Reshaping a nanobody against a GTP cyclohydrolase

The surface covered by the nanobody lay on GTP cyclohydrolase from Lacticaseibacillus sharpeae and combined a short helical stretch with neighbouring strands and loops. All structures and outcomes described here were computational predictions, untested by experiment.

Target sequence: MKEAGLMFSANKNRYATFGVLTRTSGPIVDAIWAIIDQNLQGVFPLQNLLKFSLKNKDGQLQVVFSEKDLDGGLAVDLNFDYSTDFPDAVFAYDDGNVQTVLLESEMD

Starting nanobody sequence: QVQLVESGGGSVQAGGSLRLSCAASGSLSSNFNMGWFRQAPGKEREGVAALDSNGDPFYYADSVKGRFTVSLDNAKNTVYLQMNSLKPEDTALYYCAAEVILSRSRTAGYRIIYWGQGTQVTVSA

Residues are numbered sequentially along each chain, not by an antibody scheme. Initially, the target's Phe18 was surrounded by the binder's Asn33, Phe37, Ala50, Ala97, Glu99 and Ile113, while the binder's CDR3 loop also reached target residues Tyr15, Tyr93 and Asp108. Every mutation was made in the binder, and each variant was built on and compared with the best design so far, called the template.

The predicted interaction suffered in the variant carrying F58Y, G109D and R111G. In CDR3, Gly109 had made a backbone hydrogen bond to the target's Thr100, and Arg111 had rested against the target's Tyr15 and Thr17. Aspartate lost the bond and glycine lost most of the packing, while position 58 in CDR2 remained marginal. The starting design stayed the template.

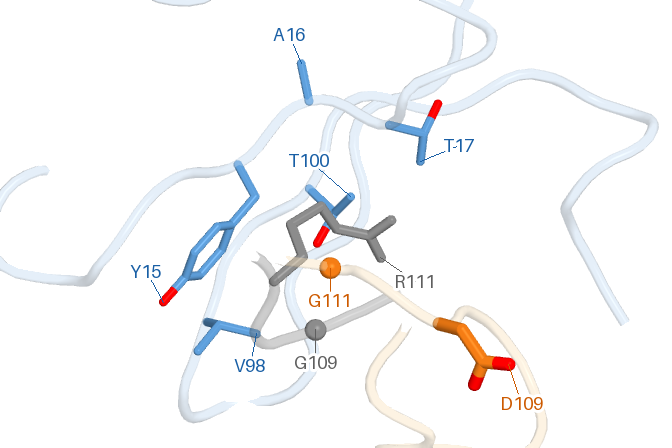
R111G and G109D near target Tyr15, Thr17 and Thr100, with old side chains gray, new ones orange and target residues blue. The close-ups each come from a single predicted structure, whose polar contacts are dashed; the text counts only contacts that most of the models share.

Introduced into the template, T107M and Y110E boosted predicted binding. Thr107 had hydrogen-bonded to the target's Glu106 and Asp108. Methionine gave up those bonds but packed against the target's Tyr93 and Leu102, kept contact with its Met107 and Asp108, and made a backbone hydrogen bond to its Thr100. Glu110 retained the target's Tyr15 but let go of Val98. A long, flexible, nonpolar side chain plausibly suited the hydrophobic patch, although neither mutation was tested alone. This variant became the template.

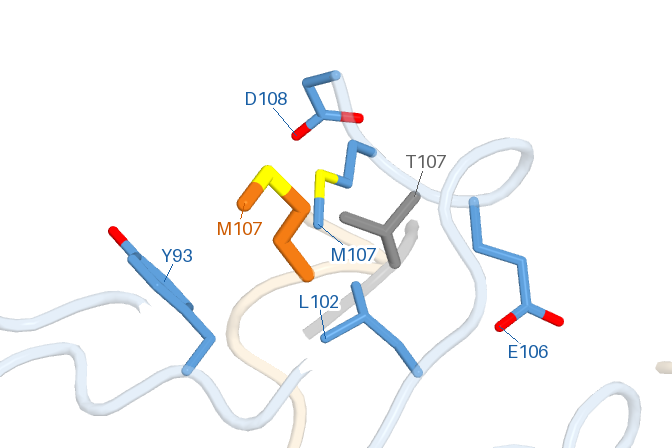
T107M beside target Tyr93, Leu102, Glu106, Met107 and Asp108.

N31I, M107I and G109P made what was likely a far poorer binder. Ile107 kept only the target's Tyr93, and the binder's Ser105 lost its hydrogen bond to the target's Asp108. Proline, which restricts the backbone and lacks an amide hydrogen, may have distorted CDR3. Position 31 in CDR1 made no lasting contact either way.

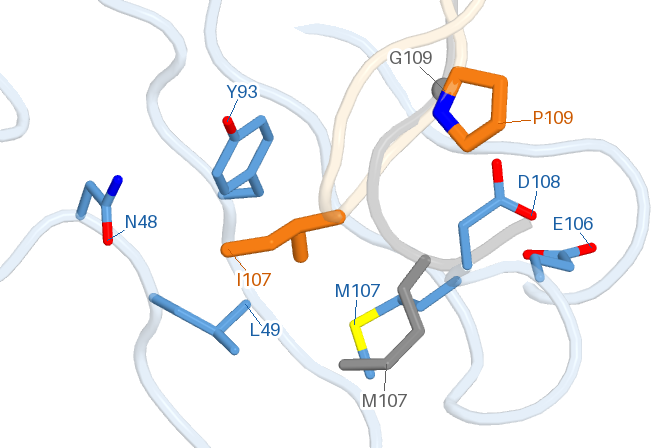
M107I and G109P near target Tyr93, Met107 and Asp108, with the old binder superimposed on the new pose.

Predicted binding was impaired under A50G and R106Y. Removing the methyl group of Ala50 in CDR2 ended its contact with the target's Phe18. Tyr106 packed against the target's Glu106, which arginine had only grazed, but it removed a positive charge near acidic target residues, and the binder's Ser105 again lost its hydrogen bond.

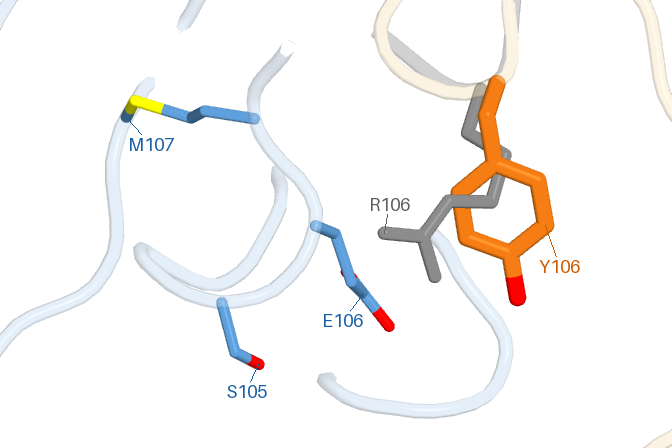
R106Y beside target Ser105, Glu106 and Met107.

M107L with R111Y amounted to a large predicted loss. Leucine held the target's Tyr93 and Met107 but lost Leu102, Asp108 and the bond to Thr100. Tyr111 preserved arginine's contacts and added the target's Thr100. The missing contacts pointed toward position 107, where a branched side chain may have lacked methionine's reach.

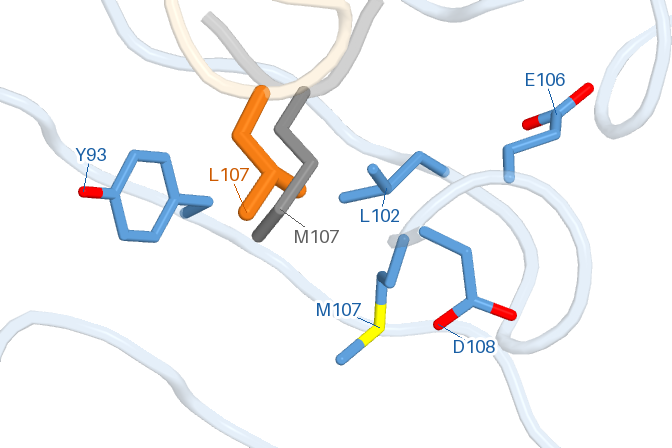
M107L among target Tyr93, Leu102, Met107 and Asp108.

Modelled with the target, the F58M, A98L and I113K variant seemed a far weaker binder. No reliable pose emerged, so its contacts could not be read. All three original residues had lain near the target's Phe18, with Ile113 packed against it, and a charged lysine was probably a poor neighbour for that ring.

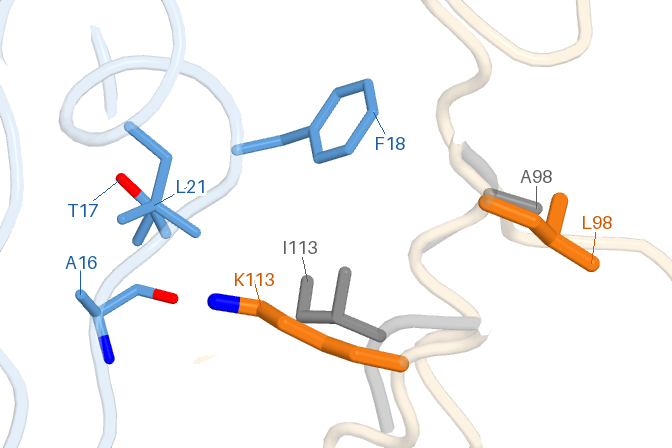
I113K and A98L near target Phe18 and Leu21, with the variant placed on the template's pose.

The predicted interaction suffered greatly with Y59W, A108Y and G109Y. In CDR2, Trp59 kept tyrosine's contacts with the target's Thr22 and Arg23 and added Asp85. Tyr108, however, lost alanine's snug packing against the target's Tyr93 and Asp95, and the binder's Met107 left Leu102. Two adjacent new rings were perhaps too bulky for the loop to settle.

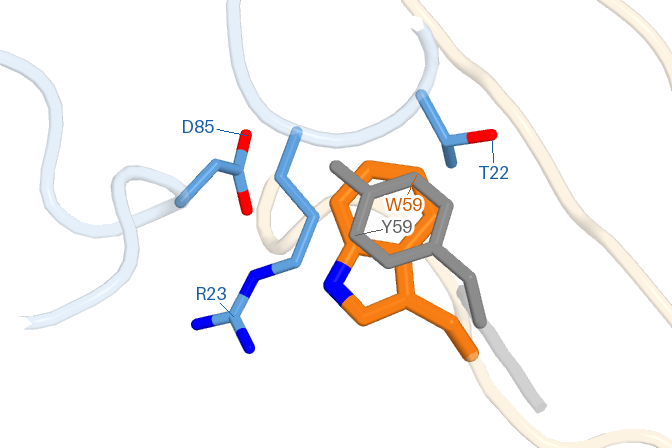
Y59W beside target Thr22, Arg23 and Asp85.

Placed in the template, G35R, F58M and R111K severely impaired predicted binding. The complex could not be modelled with confidence. Gly35 in CDR1 had sat at the edge of the target's Phe18, where arginine may have found no room, though the other mutations could also have contributed.

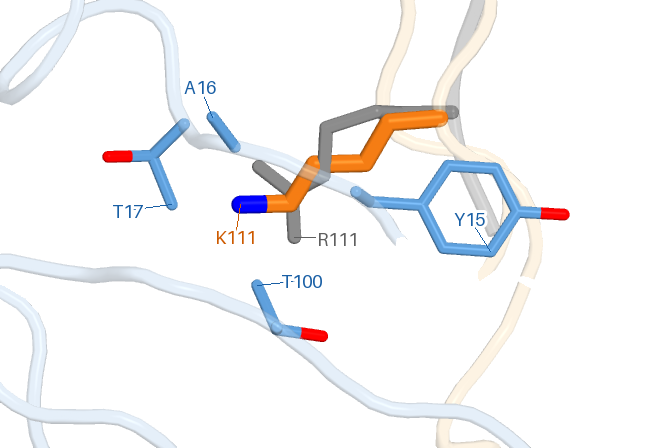
R111K near target Tyr15, Thr17 and Thr100, with the variant placed on the template's pose.

N33S, Y59T and R111V gave a probable binder far poorer than the template. Ser33 in CDR1 still met the target's Phe18, but Thr59 only brushed the target's Thr22 and Arg23, and Val111 scarcely reached its Tyr15 and Thr17. Shortening these two side chains apparently sacrificed useful packing.

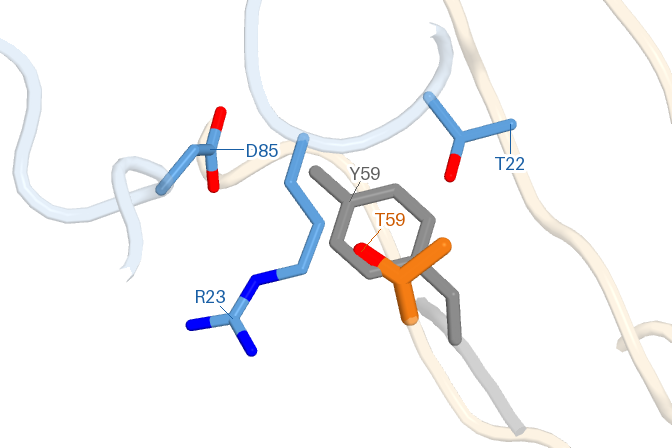
Y59T beside target Thr22, Arg23 and Asp85.

Under N33Y, A108V and R111S, modelled binding was greatly impaired. Tyr33 stayed against the target's Phe18, but the binder's Ile113 lost that contact. Val108 kept the target's Asp95 without Tyr93, and Ser111 retained only a slight touch on its Tyr15, again suggesting that position 111 needed length.

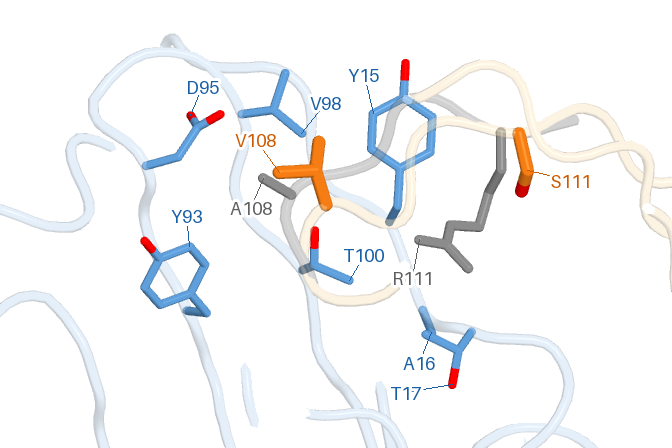
A108V and R111S near target Tyr15, Thr17, Tyr93 and Asp95.

E99I with M107I counted as a large loss for predicted binding. There was no dependable pose to inspect. Glu99 in CDR3 had both packed against the target's Phe18 and hydrogen-bonded to its backbone, and an isoleucine side chain could not supply that bond.

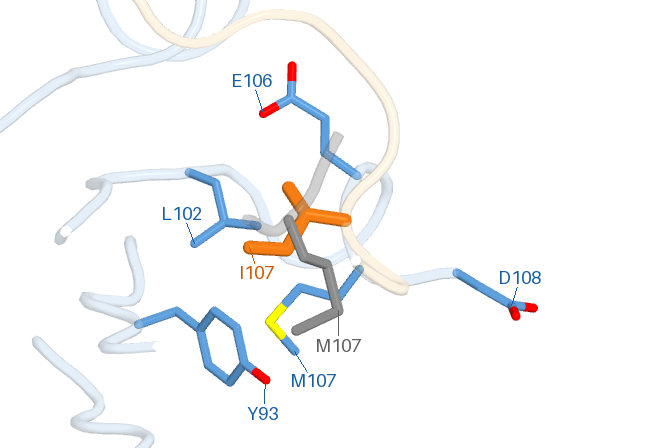
M107I near target Tyr93, Leu102, Met107 and Asp108.

The E99I and R111S variant also appeared much weaker in the modelled complex. Its pose was uncertain even with the binder's Met107 intact. This was consistent with a need for Glu99, but serine at 111 had already featured in a weaker variant, so the cause remained ambiguous.

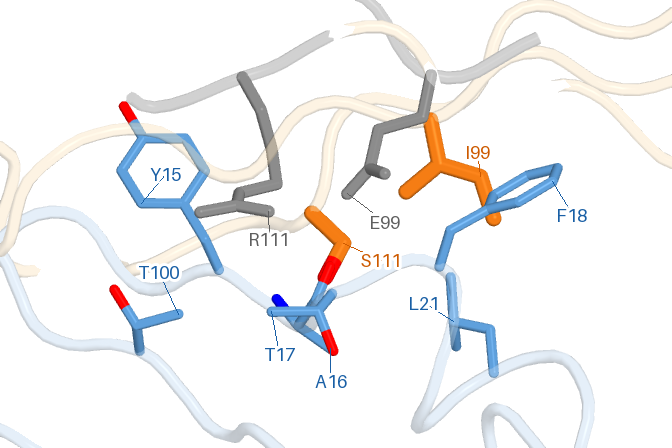
E99I and R111S near target Tyr15, Thr17 and Phe18, with the variant placed on the template's pose.

The computed interaction suffered badly with M107V and E110F. Valine gained a bond between its backbone and that of the target's Asp108 but, like isoleucine and leucine, missed Leu102. Phe110 left the target's Tyr15, and the binder's Glu99 came near the target's Glu106, a potentially repulsive pairing.

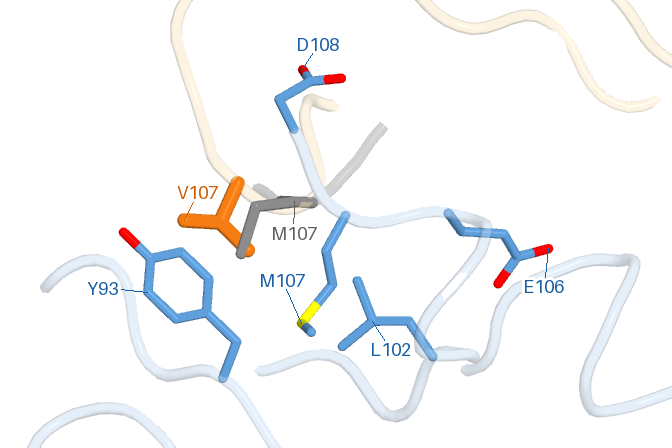
M107V among target Tyr93, Leu102, Met107 and Asp108.

Added to the template, A97M, R106Y and M107I sharply reduced predicted binding. No trustworthy pose was obtained. Ala97 in CDR3 had packed directly against the target's Phe18, so methionine may have crowded it, while the other two mutations had each appeared in weaker variants.

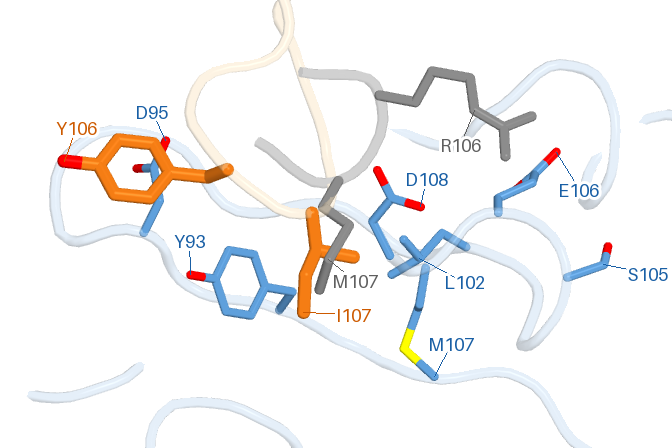
M107I and R106Y near target Tyr93, Leu102, Glu106 and Asp108.

N33R, G35K and E99M produced what was likely a much poorer binder. The model found no convincing arrangement. The mutations put two long, positive side chains beside the target's hydrophobic Phe18 and removed the carboxylate that had bonded to its backbone, either of which could have disrupted the site.

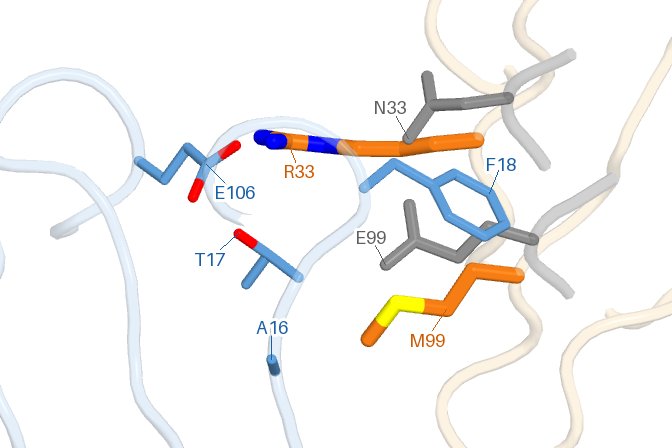
E99M and N33R near target Thr17, Phe18 and Glu106.

Predicted binding was improved under N31I, F58W and A108S. Phe58 had only skimmed the target, whereas the larger tryptophan packed against its Phe18, Gly19 and Thr22, although the binder's Ala50 lost contact with Phe18. Ser108 gave up the target's Tyr93 but hydrogen-bonded to Asp95, adding a polar contact with little bulk. Ile31 still made no lasting contact, so the gain probably arose at 58, 108 or both. This variant became the template.

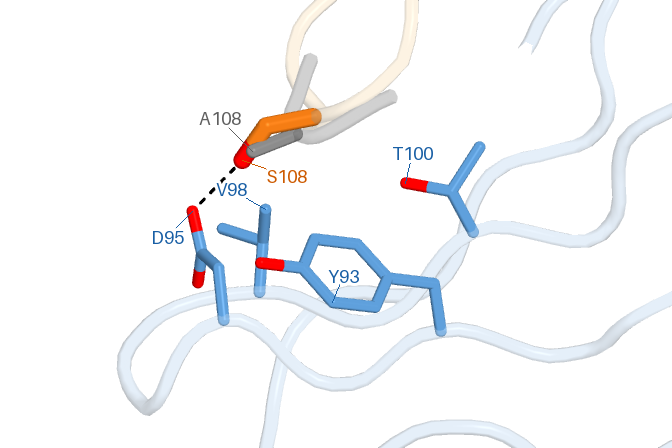
A108S beside target Tyr93, Asp95, Val98 and Thr100.

S108L with G109A represented a large predicted loss. Leucine touched the target's Tyr93 and Asp95 but could not replace serine's hydrogen bond. Ala109 lost the backbone bond to the target's Thr100 that glycine made in this template, and the binder's Arg106 and Glu110 lost packing too. The loop may have required a conformation that glycine adopted most easily.

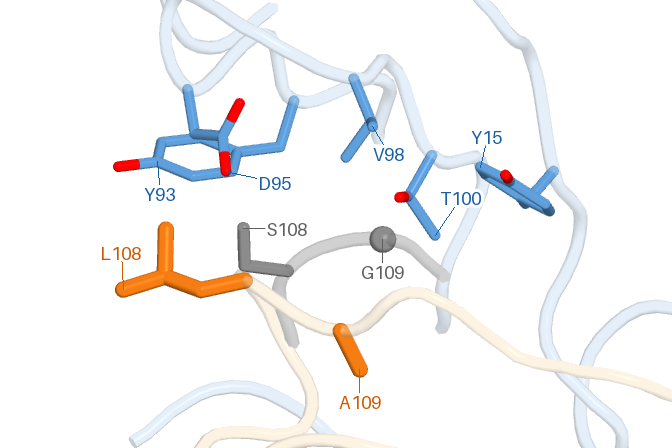
S108L and G109A near target Tyr93, Asp95 and Thr100.

The best design overall therefore carried N31I, F58W, T107M, A108S and Y110E. It was predicted to bind far better than the starting nanobody, with a confidently modelled interface.

Final nanobody sequence: QVQLVESGGGSVQAGGSLRLSCAASGSLSSIFNMGWFRQAPGKEREGVAALDSNGDPWYYADSVKGRFTVSLDNAKNTVYLQMNSLKPEDTALYYCAAEVILSRSRMSGERIIYWGQGTQVTVSA

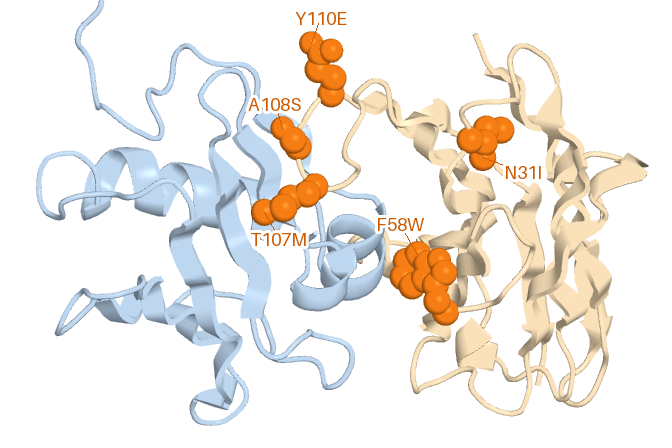
The final complex, with the target pale blue, the binder pale orange and side chains differing from the start as orange spheres.

The predictions favored a close, largely nonpolar enclosure for the target's Phe18, supplied by the binder's Phe37, Trp58, Ala97 and Ile113, with Asn33 alongside and Glu99 bonding to the target backbone. Aromatic side chains at binder positions 58 and 59 covered the target's Thr22 and its neighbours. In CDR3, the predictions favored a long, unbranched methionine at 107 for the target's Tyr93 and Leu102, a small hydrogen-bond donor at 108 for Asp95, glycine at 109 beside Thr100, and arginine at 111 across Tyr15 and Thr17. The binder's Ser105 and Arg106 added a hydrogen bond to the target's Asp108 and a salt bridge to its Glu106.

The predictions disfavored new positive charges around the target's Phe18, nonpolar replacements for the binder's Glu99, branched hydrophobic residues at 107, bulk at 108 or 109, and short side chains at 59 or 111. Because the mutations were always tested in groups, each of these preferences remained an inference.